Designing a helical minibinder against integration host factor subunit alpha

The target was integration host factor subunit alpha from Acetobacteraceae.

Target sequence: MACYPRSMSTVTRASLVEQIYTQVGLSRSDSTALLEAVLETMGQTLETGETVKISGFGTFMVRKKGRRSGRNPKTGVEIPILPRSVIVFRPSQILRAKANGQELTTETDVDLDE

Starting binder sequence: DEFREAAAEAVKEFEKEVERIVEESPDEEAAEQARRDMETMADLLRKLIKNSESLTFVVGMFILSLAFYELAKRILQ

Co-folded model of the target and the binder:
């Protein structure tokens, strides 16, 4: 019934677990384990610098930032920033089409290639 | 339906957390890039919630947004 909305990721995970349970037919325990395994696997892959391509959704990539000092906007304190990674998402054309209400019949060949 | 409405509210919560993380990040360039990507995901989520007939794409996109959010949070802290 009532969720704890204090943690955005926790609330969103609970909603996803319910949908996996309802739509896929897995137990709630199995649905939770699946969601966590997917999140952990994606995180580990991206931390190594590898690309994660998810057919029909898009590609998560890692880009390295230059060696620059960073600054906290609140404090103005300059902090040395060693080579850092940022994660970039590139949505697939299939995902974009579905988001826009269009239908694509064969879309693996038109996935976003960069 | 009820899932789509709950999903729309979850997107609003997602956007609030994104703004908080960006505001607290010491690396303005990384935070700006993460903000753009998360806003792109939020926009796609809203459109999928409204336009997609398949809950699979909505659920999948939420999973991917959560994964991106968790990783961005670790990088931007």
């Amino acid at each position: 019934m009532a969720c704890y909305p204090r943690s955005m990721s926790t609330v969103t995970r609970a909603s996803l677990v319910e949908q996996i349970y309802t739509q896929v037919g897995l137990s709630r325990s199995d649905s939770t384990a699946l969601l966590e395994a997917v999140l952990e696997t994606m995180g580990q892959t991206l931390e190594t610098g590898e690309t994660v391509k998810i057919s029909g959704f898009g590609t998560f990539m890692v880009r390295k930032k230059g060696r620059r000092s960073g600054r906290n906007p609140k404090t103005g304190v300059e902090i040395p920033i060693l080579p850092r990674s940022v994660i970039v998402f590139r949505p697939s054309q299939i995902l974009r089409a579905k988001a826009n209400g269009q239908e694509l019949t064969t879309e693996t060949d038109v996935d976003l290639d960069e | 339906d009820e899932f789509r409405e709950a999903a729309a509210e979850a997107v609003k919560e997602f956007e609030k957390e994104v703004e908080r993380i960006v505001e607290e990040s010491p690396d303005e360039e990384a935070a700006e890039q993460a903000r753009r990507d998360m806003e792109t995901m939020a926009d796609l989520l809203r459109k999928l919630i409204k336009n997609s007939e398949s809950l699979t794409f909505v659920v999948g996109m939420f999973i991917l947004s959560l994964a991106f959010y968790e990783l961005a949070k670790r990088i931007l802290q």

All structures and effects described here came from computational prediction, and none was confirmed by experiment.

With Q33->E in binder helix 2, and I63->L and L66->A in helix 3, the predicted association with the target deteriorated. Neither this variant nor the starting design could be placed reliably on the target, so no contacts explained the difference. The starting design remained the template, the best design so far, on which each new variant was built.

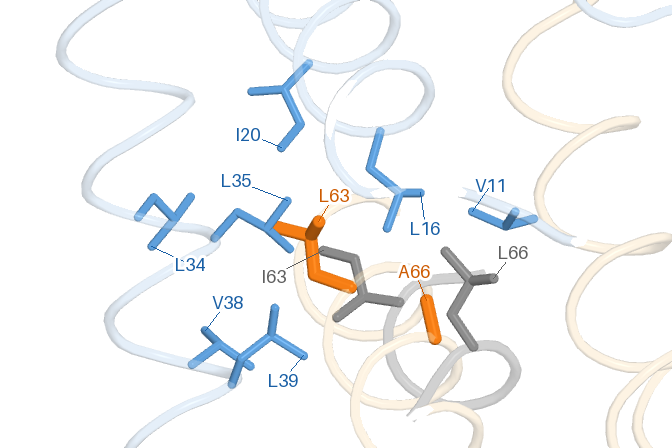
Binder mutations L66->A and I63->L near target L16, L35 and L39, with old side chains gray, new ones orange and target residues blue. Here and below, any dashes link polar atoms that lie close in one sampled model; only those that persist from model to model count as bonds in the text.

The variant with N51->F in helix 2, and G60->I and E70->Y in helix 3, was predicted to lose affinity. All three mutations added nonpolar bulk, but the binder still had no dependable placement, leaving the cause unknown. The template was kept.

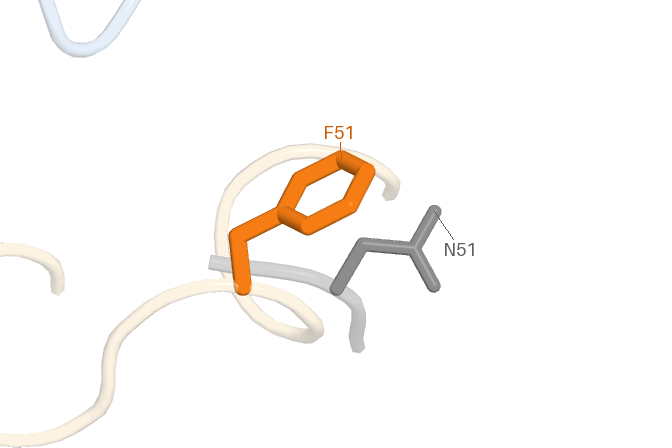
Binder mutation N51->F, with the old binder laid onto the new pose and no target residue close enough to draw.

Given S52->N in a loop, and L64->A and Y69->R in helix 3, the binder was expected to bind worse. Two large hydrophobic side chains were replaced, but the position on the target was again too uncertain to interpret, and the mutations were dropped.

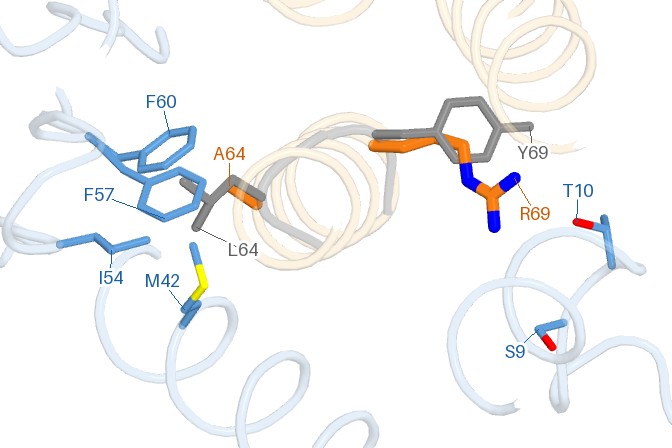
Binder mutations L64->A and Y69->R with target S9, M42, F57 and F60.

With A7->L in helix 1 and I75->M near the end of helix 3, the modelled association improved. A credible complex now emerged, in which binder L7 grazed target Q19 and binder M75 lay against the target strand residues S85, V86 and I87. Greater nonpolar reach may have helped, although the two effects could not be separated. This variant became the template.

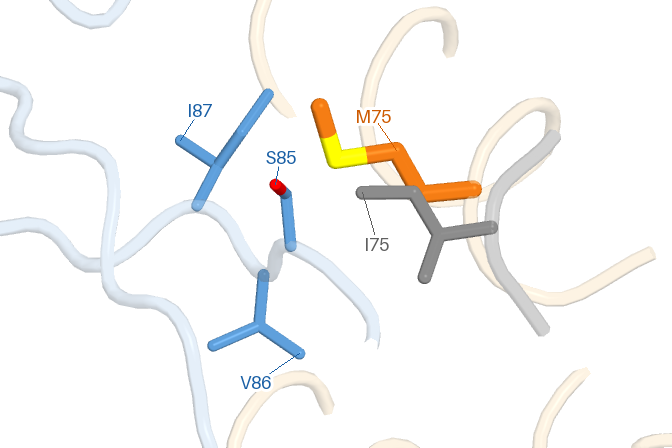
Binder mutation I75->M beside target S85, V86 and I87.

The variant carrying E17->P, D27->H, F57->Y and E70->K suffered a large predicted loss of affinity and no longer docked convincingly. In the template, binder E17 touched target M8, and binder F57 rested on target G56, F57, L95 and K98. Binder D27 and E70 formed salt bridges with target R67 and R13, respectively. Removing these acids, or putting proline within helix 1, could have done the damage. The template stood.

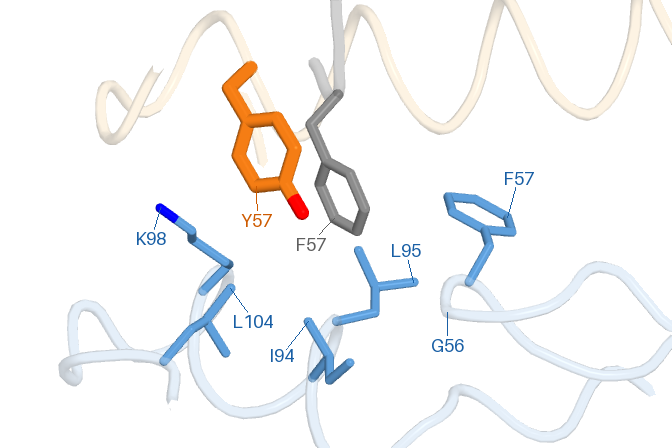
Binder mutation F57->Y among target G56, F57, L95 and K98.

Given K16->R in helix 1, and F57->Y and M61->L in helix 3, the binder was expected to bind better. Binder Y57 kept the ring's contacts with target F57, L95 and K98, so tyrosine alone was unlikely to explain the previous failure. Binder L61 retained target F57 and L95 but lost F89, and binder M41 left target F60. Position 16 made no consistent contact before or after. The contacts did not account for the gain, but all three mutations were carried forward.

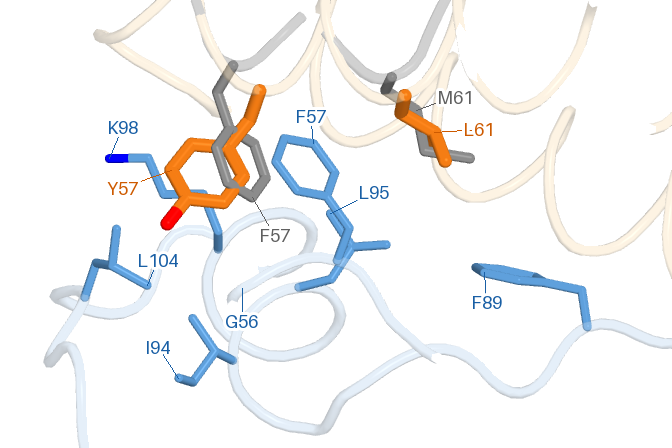
Binder mutations F57->Y and M61->L near target F57, F89, L95 and K98.

With E29->M, L44->A, A67->S and E70->S, the predicted association deteriorated sharply and the placement became unreliable. In helix 2, binder E29 had paired with target K65, and binder L44 had covered target P91 and L95. In helix 3, binder A67 had met target L39 and M42, while binder E70 hydrogen-bonded to target S9. Polar and hydrophobic contacts were disturbed together, so no single cause emerged. The variant was discarded.

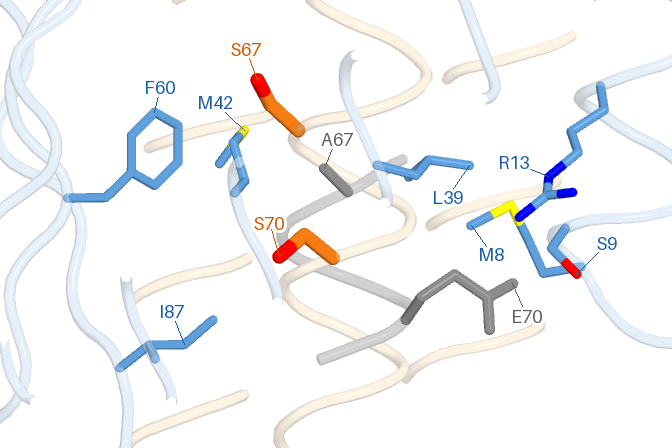
Binder mutations E70->S and A67->S near target S9, R13, L39 and M42, with the variant laid onto the template's pose.

The A6->E, S25->I and Q33->E variant also lost much of its predicted affinity, along with any clear binding position. Binder A6 had sat against target Q19, where a larger, charged residue may have fitted poorly. Binder Q33 had hydrogen-bonded to target K65 and touched V88, whereas binder loop residue S25 had no regular partner. The template was unchanged.

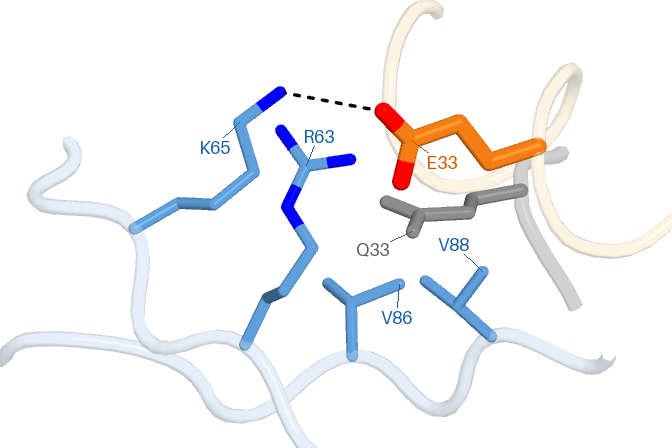
Binder mutation Q33->E near target R63, K65, V86 and V88.

Given L61->F, L71->A and M75->I, all in helix 3, the binder was predicted to bind better. Binder F61 regained target F89 while keeping F57 and L95, suggesting that a ring filled this aromatic patch well. Binder A71 touched target L46 in place of G43 and I87. The restored I75 kept target S85 and I87 but gave up V86 and a backbone hydrogen bond to R84, so methionine was not essential there. Elsewhere, binder M41 recovered target F60, and binder P26 lost its contacts. This became the template.

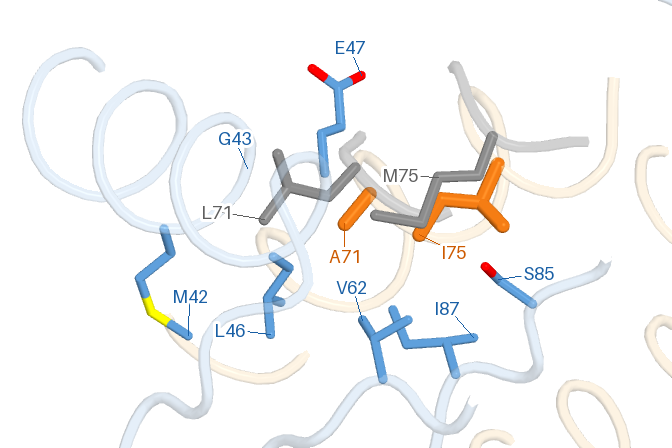
Binder mutations M75->I and L71->A near target G43, L46, S85 and I87.

With F3->Y, D37->I, Y57->N and R74->Y, the modelled association deteriorated greatly, and no trustworthy complex remained. Binder F3 had lain against target Q19 and T22. Binder D37 and Y57 had hydrogen-bonded to the backbone of target F89 and G56, respectively, and binder R74 had formed a salt bridge with target E47. Isoleucine could not supply that side-chain hydrogen bond, asparagine lacked the ring, and tyrosine lacked the charge. Any of these losses might have mattered, and the template was retained.

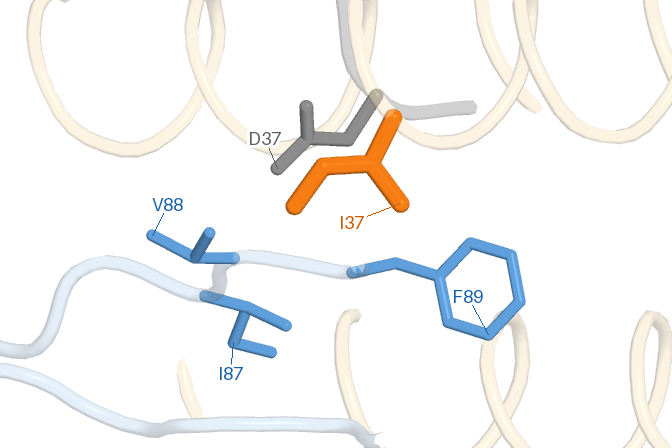
Binder mutation D37->I beside target I87, V88 and F89.

The single mutation F14->N in helix 1 caused a large predicted loss of affinity and left the docking uncertain. Binder F14 had only brushed target T12, too little to explain the effect. The phenylalanine more plausibly supported the binder's own helical bundle, which a small polar residue would do poorly. F14 was kept.

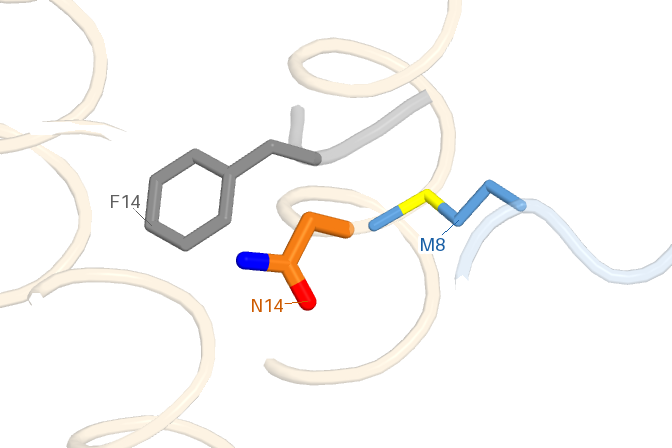
Binder mutation F14->N with target M8.

Given L55->P alone, the binder was expected to bind better. Both residues rested on target Q23, and binder F3 lost its contact with target T22, so added contacts were not the explanation. Position 55 began helix 3, where proline is well tolerated and may have steadied the backbone. The mutation joined the template.

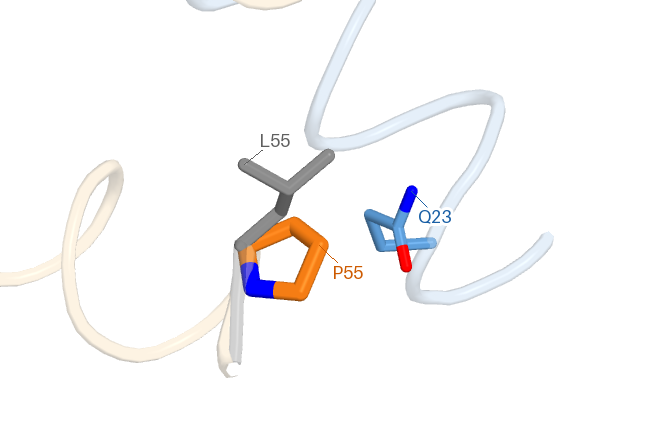
Binder mutation L55->P beside target Q23.

With E17->M, Q33->E, V59->I and A67->G, the predicted association improved. Binder E33 kept the contact with target V86 and added a salt bridge to K65, although the same mutation had appeared in two unsuccessful variants. The larger binder I59 reached target Q23 as well as Q19. Binder position 17 shifted from target M8 to S9, and binder G67 only skimmed target L39, M42 and G43, perhaps letting helix 3 settle closer. No mutation could be credited alone, and all four were carried forward.

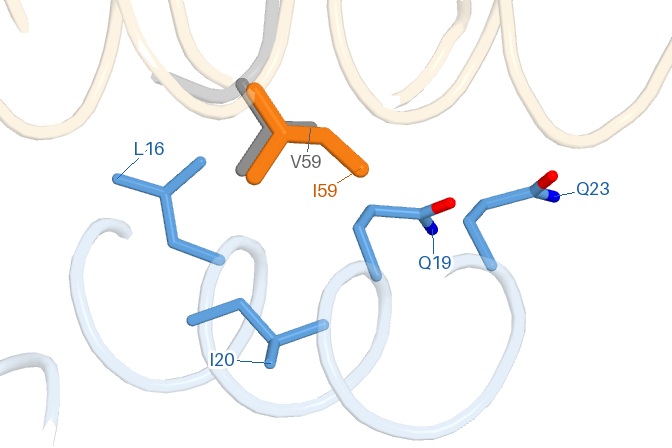
Binder mutation V59->I near target L16, Q19, I20 and Q23.

The D37->M, K47->A, Y57->E and R74->N variant lost much of its predicted affinity, though it still docked. Binder M37 touched target V88 but lacked the hydrogen bond to the F89 backbone. Binder E57 gained a salt bridge with target K98 while losing L95 and the hydrogen bond to G56. Binder N74 offered a hydrogen bond to target E47 in place of salt bridges to E40 and E47, and binder A47 still met target A99. The new polar contacts apparently failed to repay the losses, and the template stayed.

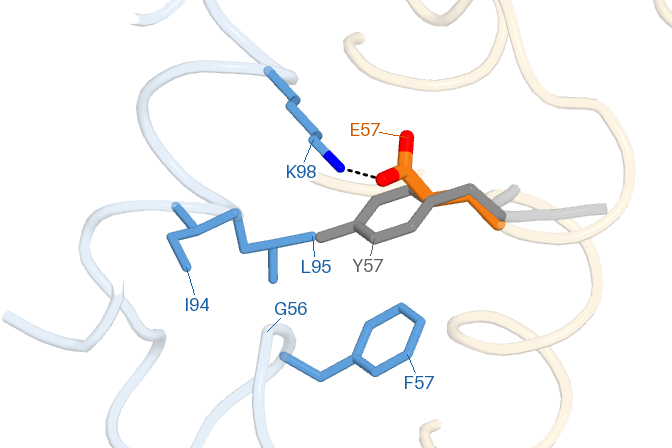
Binder mutation Y57->E among target G56, F57, L95 and K98.

Given A10->I, K47->G and S54->D, the binder was expected to bind about as well as before. In helix 1, binder I10 pressed against target S15 and L16, whereas alanine had only grazed T12 and S15. However, binder G47 scarcely reached target A99, and binder L7, E13 and P55 lost contacts. Loop position 54 had no lasting partner either way. Gains and losses may have cancelled, and the template was not replaced.

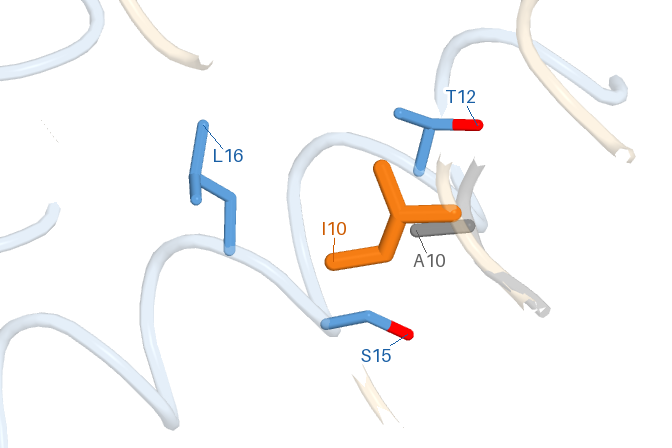
Binder mutation A10->I near target T12, S15 and L16.

With D27->S, E29->R and G67->Q, the predicted association deteriorated severely, and the binder lost its defined position. Binder D27 and E29 had both formed salt bridges with target R84, which an arginine at 29 might instead repel. Glutamine at 67 may also have crowded target L39 and M42. The variant was rejected.

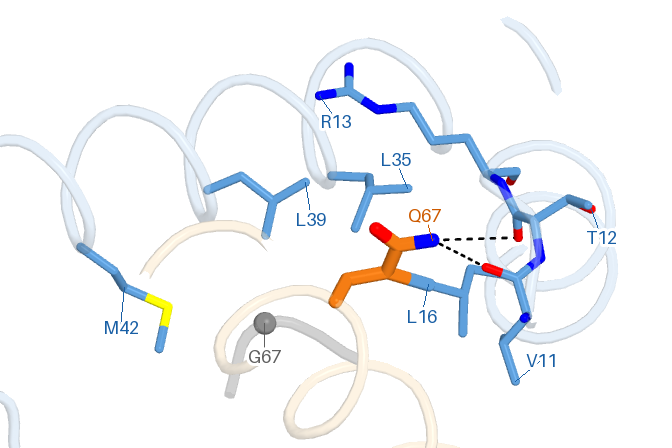
Binder mutation G67->Q near target L16, L35, L39 and M42.

The best design was therefore the template that arose from E17->M, Q33->E, V59->I and A67->G. It was predicted to bind far better than the starting design, through a confidently modelled interface.

Final binder sequence: DEFREALAEAVKEFERMVERIVEESPDEEAAEEARRDMETMADLLRKLIKNSESPTYVIGFFILSLGFYEAAKRILQ

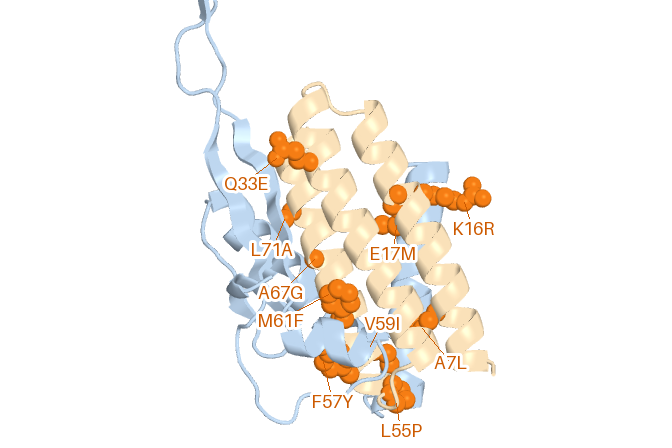
The final complex, with the target pale blue, the binder pale orange and side chains that differ from the start as orange spheres.

The predictions favored a broad hydrophobic interface carried by binder helices 2 and 3. Aromatic binder residues Y57, F61 and F68, with M41, L44, L48 and L64, covered the target surface around F57, F60, F89 and L95. Binder F62, I63 and L66 met the target helices around L16 and L35, binder F3, L7 and I59 lay along target Q19, and binder I75 reached target I87. Several of these positions were never varied, so their roles rested on modelled contacts alone.

Around this core, the predictions favored complementary polar groups: acids at binder 27 and 29 for target R84, at 33 for K65 and at 70 for R13, arginine at 74 for target E40 and E47, and aspartate at 37 for the target F89 backbone. The best design also had small residues at 67 and 71. Removing these charges, losing the ring at 57, enlarging 67 or placing proline within helix 1 accompanied large predicted losses, though always alongside other mutations. The mutations tested singly favored proline at the start of helix 3 and argued against replacing binder F14 with a small polar residue.